A binder for this site on RNA polymerase subunit sigma-24 had to cover greasy helical side chains while accommodating the charged and polar groups around them, including those of a nearby loop. Burying hydrocarbon is generally favorable, but a polar group stripped of water needs a new partner. All structures and binding outcomes here were computed, and none was checked by experiment.

Target sequence: MDLSDEELVELAQQGSRPAFASIIDRHKVSVFNMALRIVGNREDAEEAAQDAFIRAFRALDSFRQDAKFSTWLYRIAVNVSLTKARQSRLDVTSIDATMDDEDSAPLQIPDRALKPDEHIELSQFQELVRTMIAELPPKYSAVITMYHIQSLSYDEIAETLDLPIGTVKAHLFRARNALKKLVMNVMEPG

Starting minibinder, 63 residues: MDYIEKAKDLIERYEEAGDDKEEKKRLKKEMEDLIKELKKEGSSKEEVAAILIKISFFLDKNQ

Predicted starting complex, target first:
């Protein structure tokens, strides 16, 4: 019988290393995938996920079980990922960085994504959509990931991002529209 | 034909399949067939994109 997040957190707060390892095992895929959609590459996503768990471990004693552990963890992970995404933008736009055309070069899809009469595997389109999410401004990538992938409520997202609920809803509306446009732009006419 | 409702039905049935890997494989094939039908019928790029995004969100949520 699996222990709940609440039970694992209580044991980990009492010093149980196996309980914290179980927390990591339970949440590592979700945290990594959240980071990946915000930062846009595997290496940075791995670093962001590791940093999120390290921060969660260091802050665990101060976590109050007034809210869901997953929400608290995802708040840390989103903030780490957004910071890393902003640092990547700054590094590219520095005076000594590569030219703007390299910085502004769109992420190229390795092959032509959706063509008439081609066999379409669902996994190929799934990767395309993931790539398009990562090309959105990080604030839009974050709200799509939290709402549609991680199933966080509007209130949970608003708390995580320190935004009014109305702003969260507006960001989601714009993020969905931007994602749809990106997907449409890589599709060939039927 | 309401392709959004067809996609929702496939997603619901996929969730209901639980640990049945053969049913999930069959349902993934039905999702692929839905996308092919959309393109064959000349559906707008907007409609195709909306359905593909919906299916992708669902599959990622269940990973």
């Amino acid at each position: 019988m699996d222990l709940s997040d609440e039970e694992l957190v209580e044991l980990a707060q009492q010093g149980s290393r196996p309980a914290f390892a179980s927390i990591i095992d339970r949440h590592k895929v979700s945290v990594f995938n959240m980071a990946l959609r915000i930062v846009g590459n595997r290496e940075d996503a791995e670093e962001a996920a590791q940093d999120a768990f390290i921060r969660a471990f260091r802050a665990l004693d101060s976590f109050r079980q007034d809210a869901k552990f997953s929400t608290w963890l995802y708040r840390i992970a989103v903030n780490v990922s957004l910071t890393k995404a902003r640092q990547s933008r700054l590094d590219v736009t520095s005076i000594d960085a590569t030219m703007d055309d390299e910085d502004s070069a769109p992420l190229q899809i390795p092959d032509r994504a959706l063509k008439p009469d081609e066999h379409i595997e669902l996994s190929q389109f799934q990767e395309l959509v993931r790539t398009m999410i990562a090309e959105l401004p990080p604030k839009y990538s974050a709200v799509i990931t939290m709402y549609h992938i991680q199933s966080l409520s509007y209130d949970e997202i608003a708390e995580t991002l320190d935004l009014p609920i109305g702003t969260v809803k507006a960001h989601l509306f714009r993020a969905r529209n931007a994602l749809k446009k990106l997907v449409m732009n890589v599709m060939e006419p039927g | 034909m309401d392709y959004i409702e067809k996609a929702k039905d496939l997603i619901e049935r996929y969730e209901e399949a639980g640990d049945d890997k053969e049913e999930k494989k069959r349902l993934k094939k039905e999702m692929e067939d839905l996308i092919k039908e959309l393109k064959k019928e000349g559906s707008s790029k907007e409609e195709v994109a909306a359905i593909l995004i919906k299916i992708s969100f669902f599959l990622d949520k269940n990973q």

The binder met the target mainly through its third helix, with help from its second. Each mutant was compared with the baseline, the best design up to that point.

The first mutant combined Phe57 to Leu with Leu59 to Thr, both on the binder's third helix. Phe57 had rested against target Ile144, His148, Ile149 and Leu179, and Leu59 against target Leu122 and Gln126. The mutant was a poorer predicted binder and was dropped. It could not be placed reliably on the target. Both edits removed hydrophobic surface, a plausible cost, but their effects could not be separated.

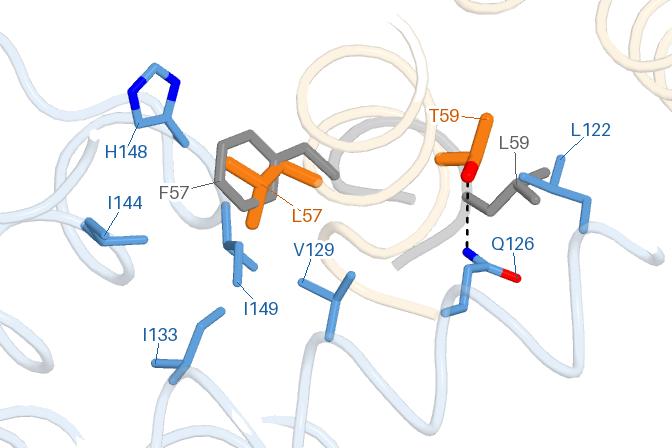
Phe57 to Leu and Leu59 to Thr, with old side chains gray, new ones orange, and target residues including Leu122, Gln126 and Ile144 blue. In every panel, a dashed line is a polar contact in that particular model; the description keeps to bonds found in a majority of the models.

Glu46 to Asp changed a third-helix residue that lay against target Met184 and formed a salt bridge with target Lys180. This mutant was predicted to bind worse, so Glu46 stayed. Its binding geometry was uncertain, but aspartate carries the same charge on a shorter arm and may have reached the lysine less easily.

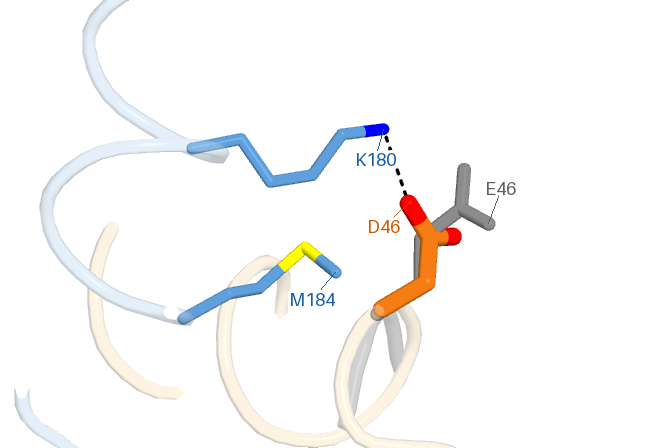
Glu46 to Asp beside target Lys180 and Met184.

Phe57 to Ile, made alone, replaced the ring that sat among target Ile144, His148, Ile149 and Leu179. The result was a poorer predicted binder with no dependable placement, and the baseline stood. Isoleucine is also hydrophobic, which suggested that this patch preferred the reach or flat face of the ring.

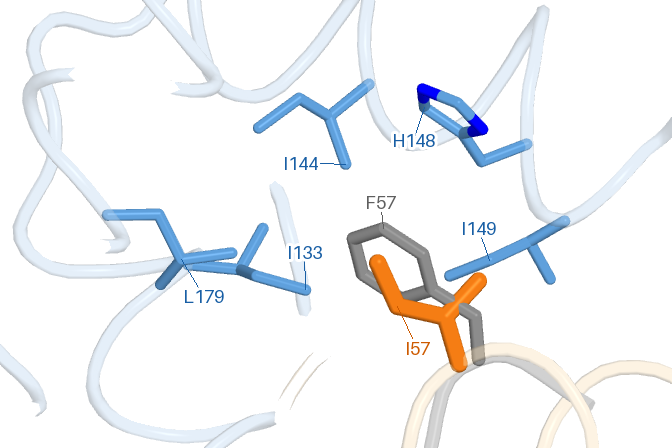
Phe57 to Ile among target Ile133, Ile144, His148, Ile149 and Leu179.

Near the end of the third helix, Lys61 to Arg altered a residue that only grazed target His148, Ile149 and Ser151. Predicted binding was about the same, and the edit was not kept. The arginine lay against His148 and Ile149 and hydrogen-bonded to the His148 backbone. At an interface edge, such a bond may do little more than replace one to water.

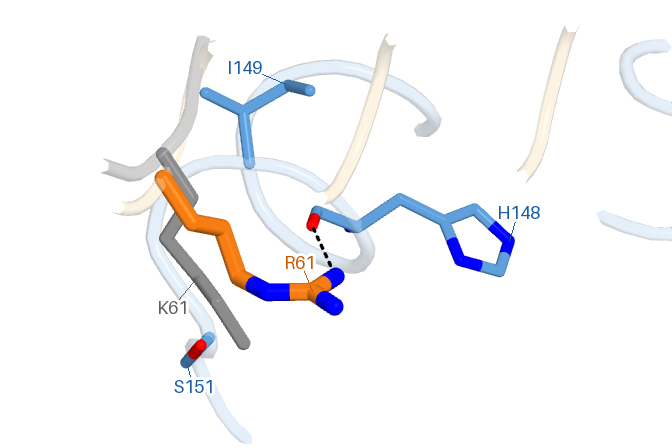
Lys61 to Arg near target His148, Ile149 and Ser151.

Ile53 to Leu moved the branch point of a third-helix side chain that touched target Leu179, Lys180 and Val183. The mutant was a comparable predicted binder, and Ile53 remained. Leucine kept those partners and added target Val129, while binder Ser56 shifted from Val129 to target Phe125 and binder Asp60 lost its packing against target Arg130. The packing seemed to have been redistributed with little net gain.

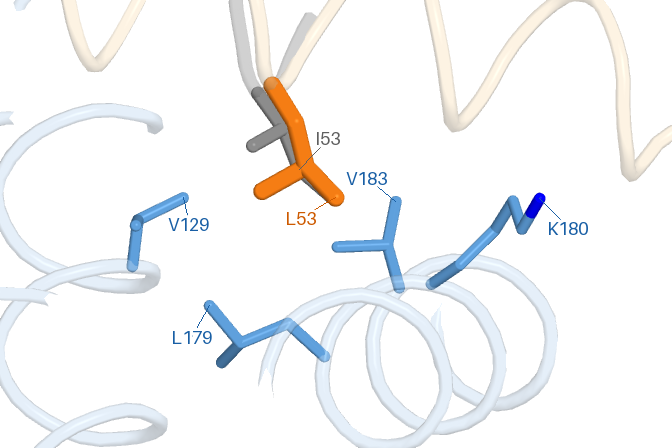
Ile53 to Leu with target Val129, Leu179, Lys180 and Val183.

One helical turn along, Ser56 to Leu replaced a small polar residue in contact with target Val129. This mutant was predicted to bind far worse and was discarded. No trustworthy arrangement emerged to show why. Leucine forks at its gamma carbon, and that particular shape may have fitted the available space badly.

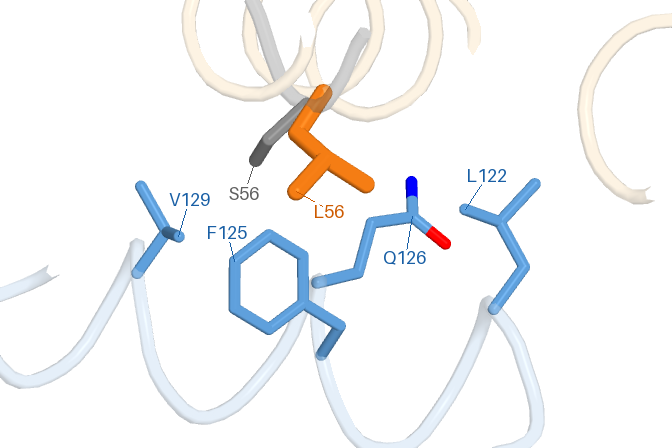
Ser56 to Leu facing target Leu122, Phe125, Gln126 and Val129.

Ile53 to Lys returned to the binder position that met target Leu179, Lys180 and Val183. It gave a far poorer predicted binder and was also set aside. Its contacts could not be assigned with confidence. Since leucine had been tolerated, the likely trouble was a positive charge placed among hydrocarbon groups and near the target's own Lys180.

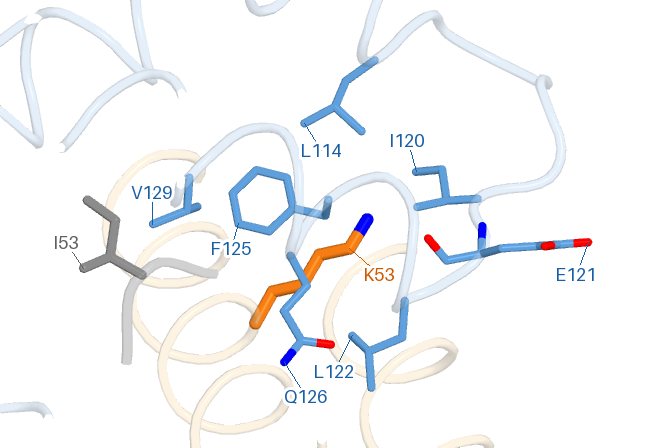
Ile53 to Lys, overlaid on the baseline's pose, with target residues including Leu122, Phe125 and Val129.

Ala49 to Gly edited a third-helix residue whose methyl group touched target Val183 and Met184. The mutant was predicted to bind much worse, and alanine stayed. No convincing complex was obtained. Glycine removes the methyl group and also tends to destabilize helices, so both packing and local structure may have suffered.

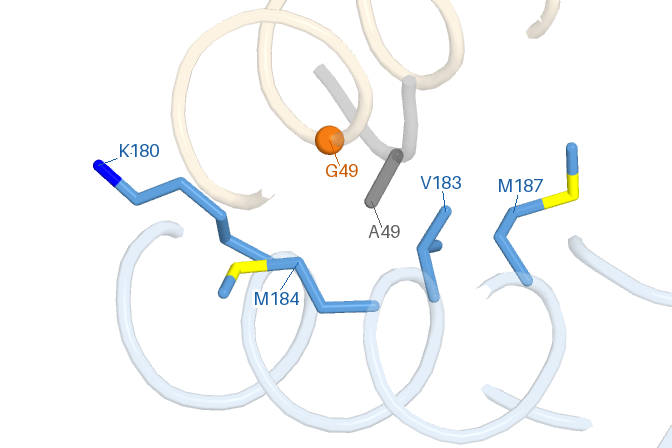
Ala49 to Gly opposite target Lys180, Val183, Met184 and Met187.

Leu52 to Phe changed the third-helix residue resting on target Phe125. This was a poorer predicted binder, leaving the baseline unchanged. Its position on the target was unresolved. Neighboring aromatic rings need suitable spacing and angles, and the larger, stiffer side chain may not have found them.

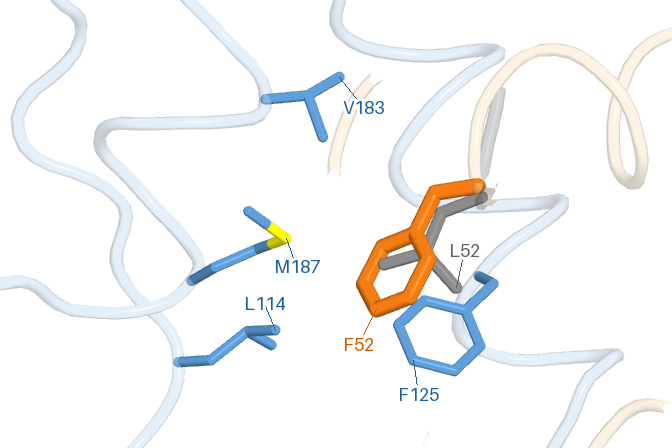
Leu52 to Phe near target Leu114, Phe125, Val183 and Met187.

Leu59 to Ile swapped isomers where the binder touched target Leu122 and Gln126. The mutant was predicted to bind worse and was not retained. With no reliable geometry, any explanation was tentative. Isoleucine, like the threonine tried here earlier, branches next to the backbone, a shape that may have suited this position less well.

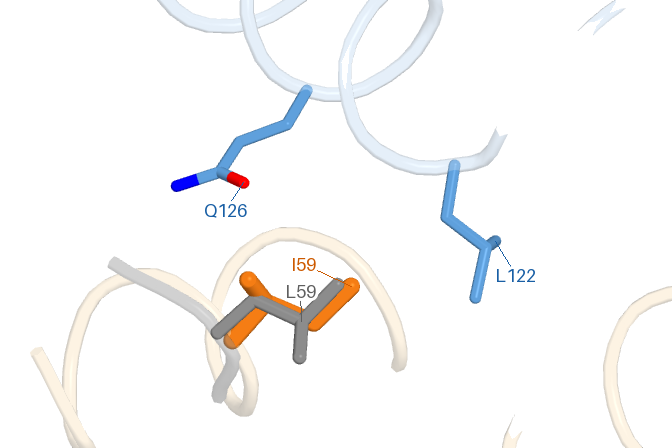
Leu59 to Ile beside target Leu122 and Gln126.

Ser56 to Ile revisited the binder serine that touched target Val129. This mutant was a better predicted binder and became the baseline. Ile56 contacted target Phe125 and Gln126 as well as Val129. Elsewhere, binder Lys45 gained contacts with target Met187 and the Met184 backbone, while binder Lys28 and Asp60 lost some packing. Leucine and isoleucine are equal in size, so their opposite outcomes pointed to shape: branching near the backbone probably filled space that serine had left empty.

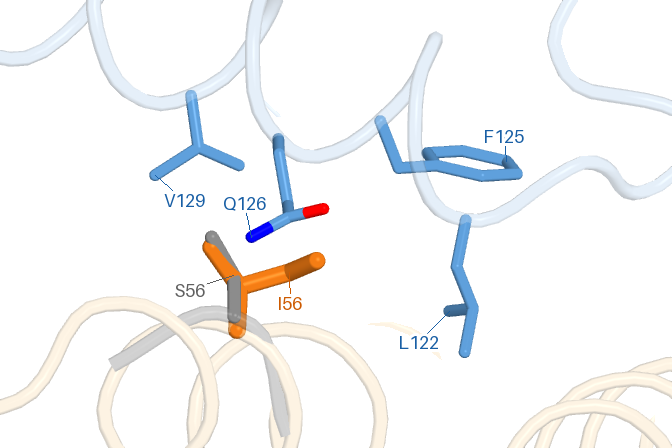
Ser56 to Ile facing target Leu122, Phe125, Gln126 and Val129.

The next mutant paired Lys36 to Asn, on the second helix, with Lys61 to Arg. Lys36 had only brushed target loop residues Glu118 and Ile120, and Lys61 had been similarly loose against target His148, Ile149 and Ser151. The mutant was predicted to bind better, and both edits joined Ile56 in the baseline. Asn36 nestled against target His119 and Ile120, hydrogen-bonding to the histidine and to the Ile120 backbone, while Arg61 again bonded to the His148 backbone. Binder Lys28 and Lys39 also gained hydrogen bonds, to target Gln126 and the Glu118 backbone respectively. Arg61 alone had made little difference, which implicated Asn36, although that comparison came from an earlier baseline.

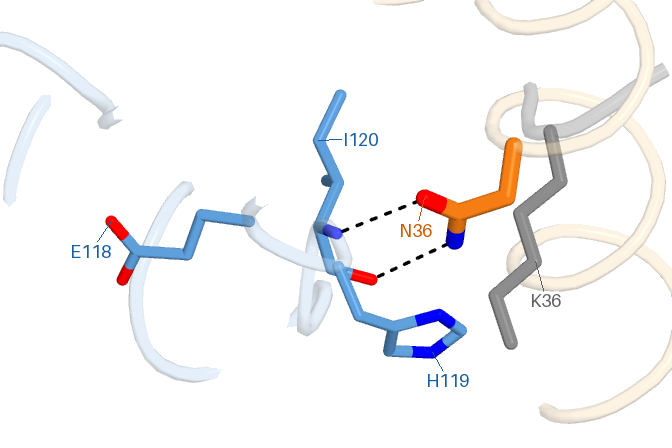
Lys36 to Asn alongside target Glu118, His119 and Ile120.

Asp60 to Glu lengthened a third-helix acid that had a salt bridge to target Arg37, a hydrogen bond to Gln126 and contact with Ile149. The result was a better predicted binder, and the edit was carried forward. Glu60 preserved those interactions and added packing and a salt bridge with target Arg130. The extra methylene probably let it reach both arginines comfortably.

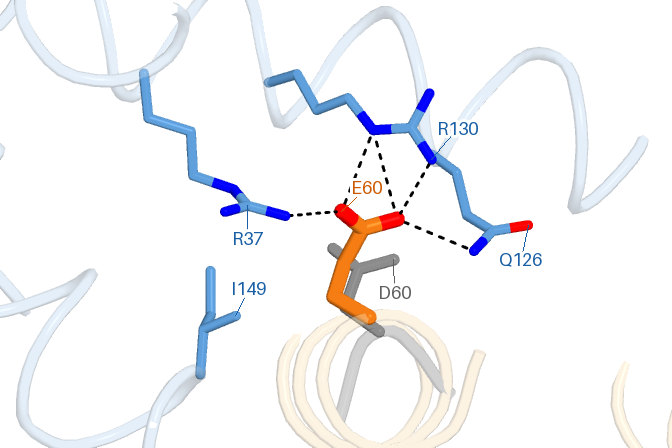
Asp60 to Glu among target Arg37, Gln126, Arg130 and Ile149.

Ala49 to Thr changed a binder residue that now touched only target Val183. This mutant was predicted to bind worse, so Ala49 remained. Threonine reached target Lys180 and Met184 as well, but among other shifts binder Lys28 lost its hydrogen bonds to target Ser123 and Gln126. The added bulk may have nudged the binder out of position. Together with the glycine result, this suggested that a methyl group was about the size that fitted.

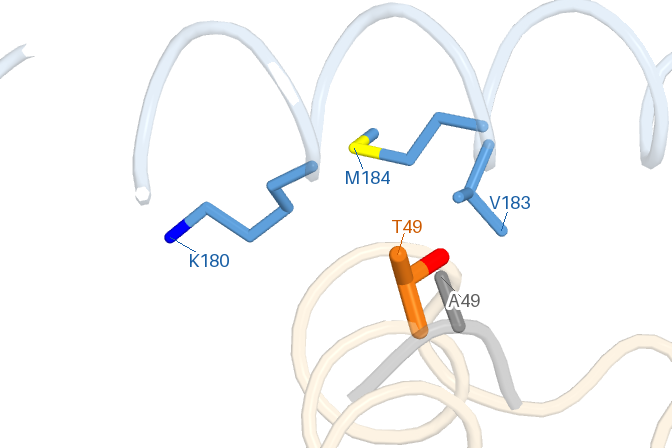
Ala49 to Thr opposite target Lys180, Val183 and Met184.

Asn36 to Ser replaced the binder residue that hydrogen-bonded to target His119 and the Ile120 backbone. The mutant was a far poorer predicted binder and was rejected. Serine made only glancing contact with His119, and binder Glu32 lost its packing against target His119 and Glu121. Serine was probably too short to hold the loop, whereas the original lysine had length but lacked an amide's paired donor and acceptor.

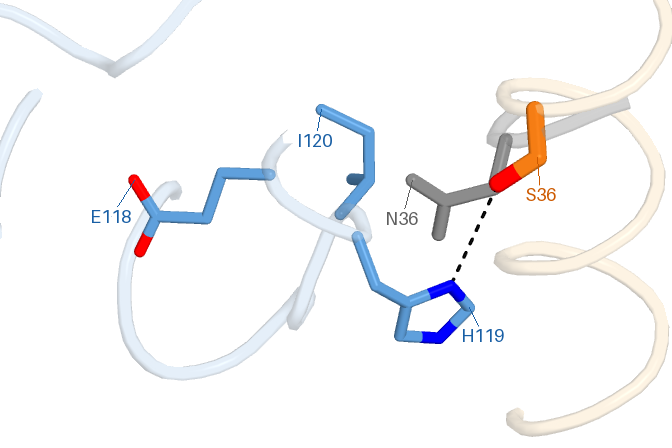
Asn36 to Ser alongside target Glu118, His119 and Ile120.

The best design overall carried Lys36 to Asn, Ser56 to Ile, Asp60 to Glu and Lys61 to Arg. It was a far better predicted binder than the start, with a confidently modelled interface.

Final sequence: MDYIEKAKDLIERYEEAGDDKEEKKRLKKEMEDLINELKKEGSSKEEVAAILIKIIFFLERNQ

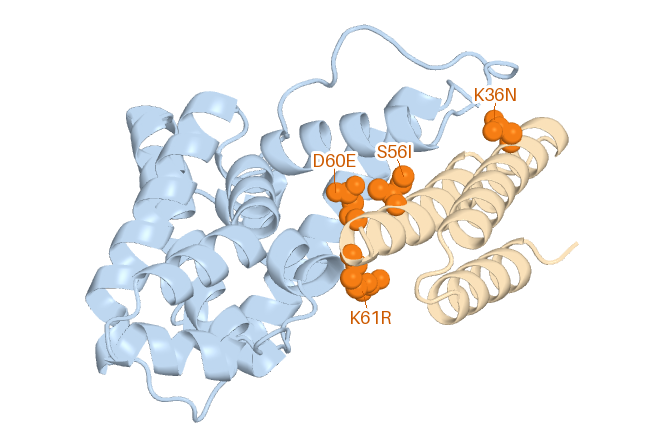
The whole final complex, with the target pale blue, the binder pale orange, and side chains that differ from the start as orange spheres.

The predictions favored a closely shaped hydrophobic face on the binder's third helix: small Ala49 against target Val183, Leu52 against Phe125, isoleucine or leucine at 53 against Leu179 and Val183, beta-branched Ile56 against Val129, aromatic Phe57 against Ile144 and His148, and Leu59 beside Gln126. Around that face they favored polar groups with suitable reach: binder Glu46 for target Lys180, binder Glu60 for target Arg37 and Arg130, and binder Asn36 for the target loop at His119 and Ile120. Arg61 was compatible but showed no benefit alone. In the binder, the predictions argued most strongly against glycine at 49, lysine at 53, leucine at 56 and serine at 36, and also against a shorter acid at 46, threonine at 49, phenylalanine at 52, loss of the ring at 57 and beta-branching at 59.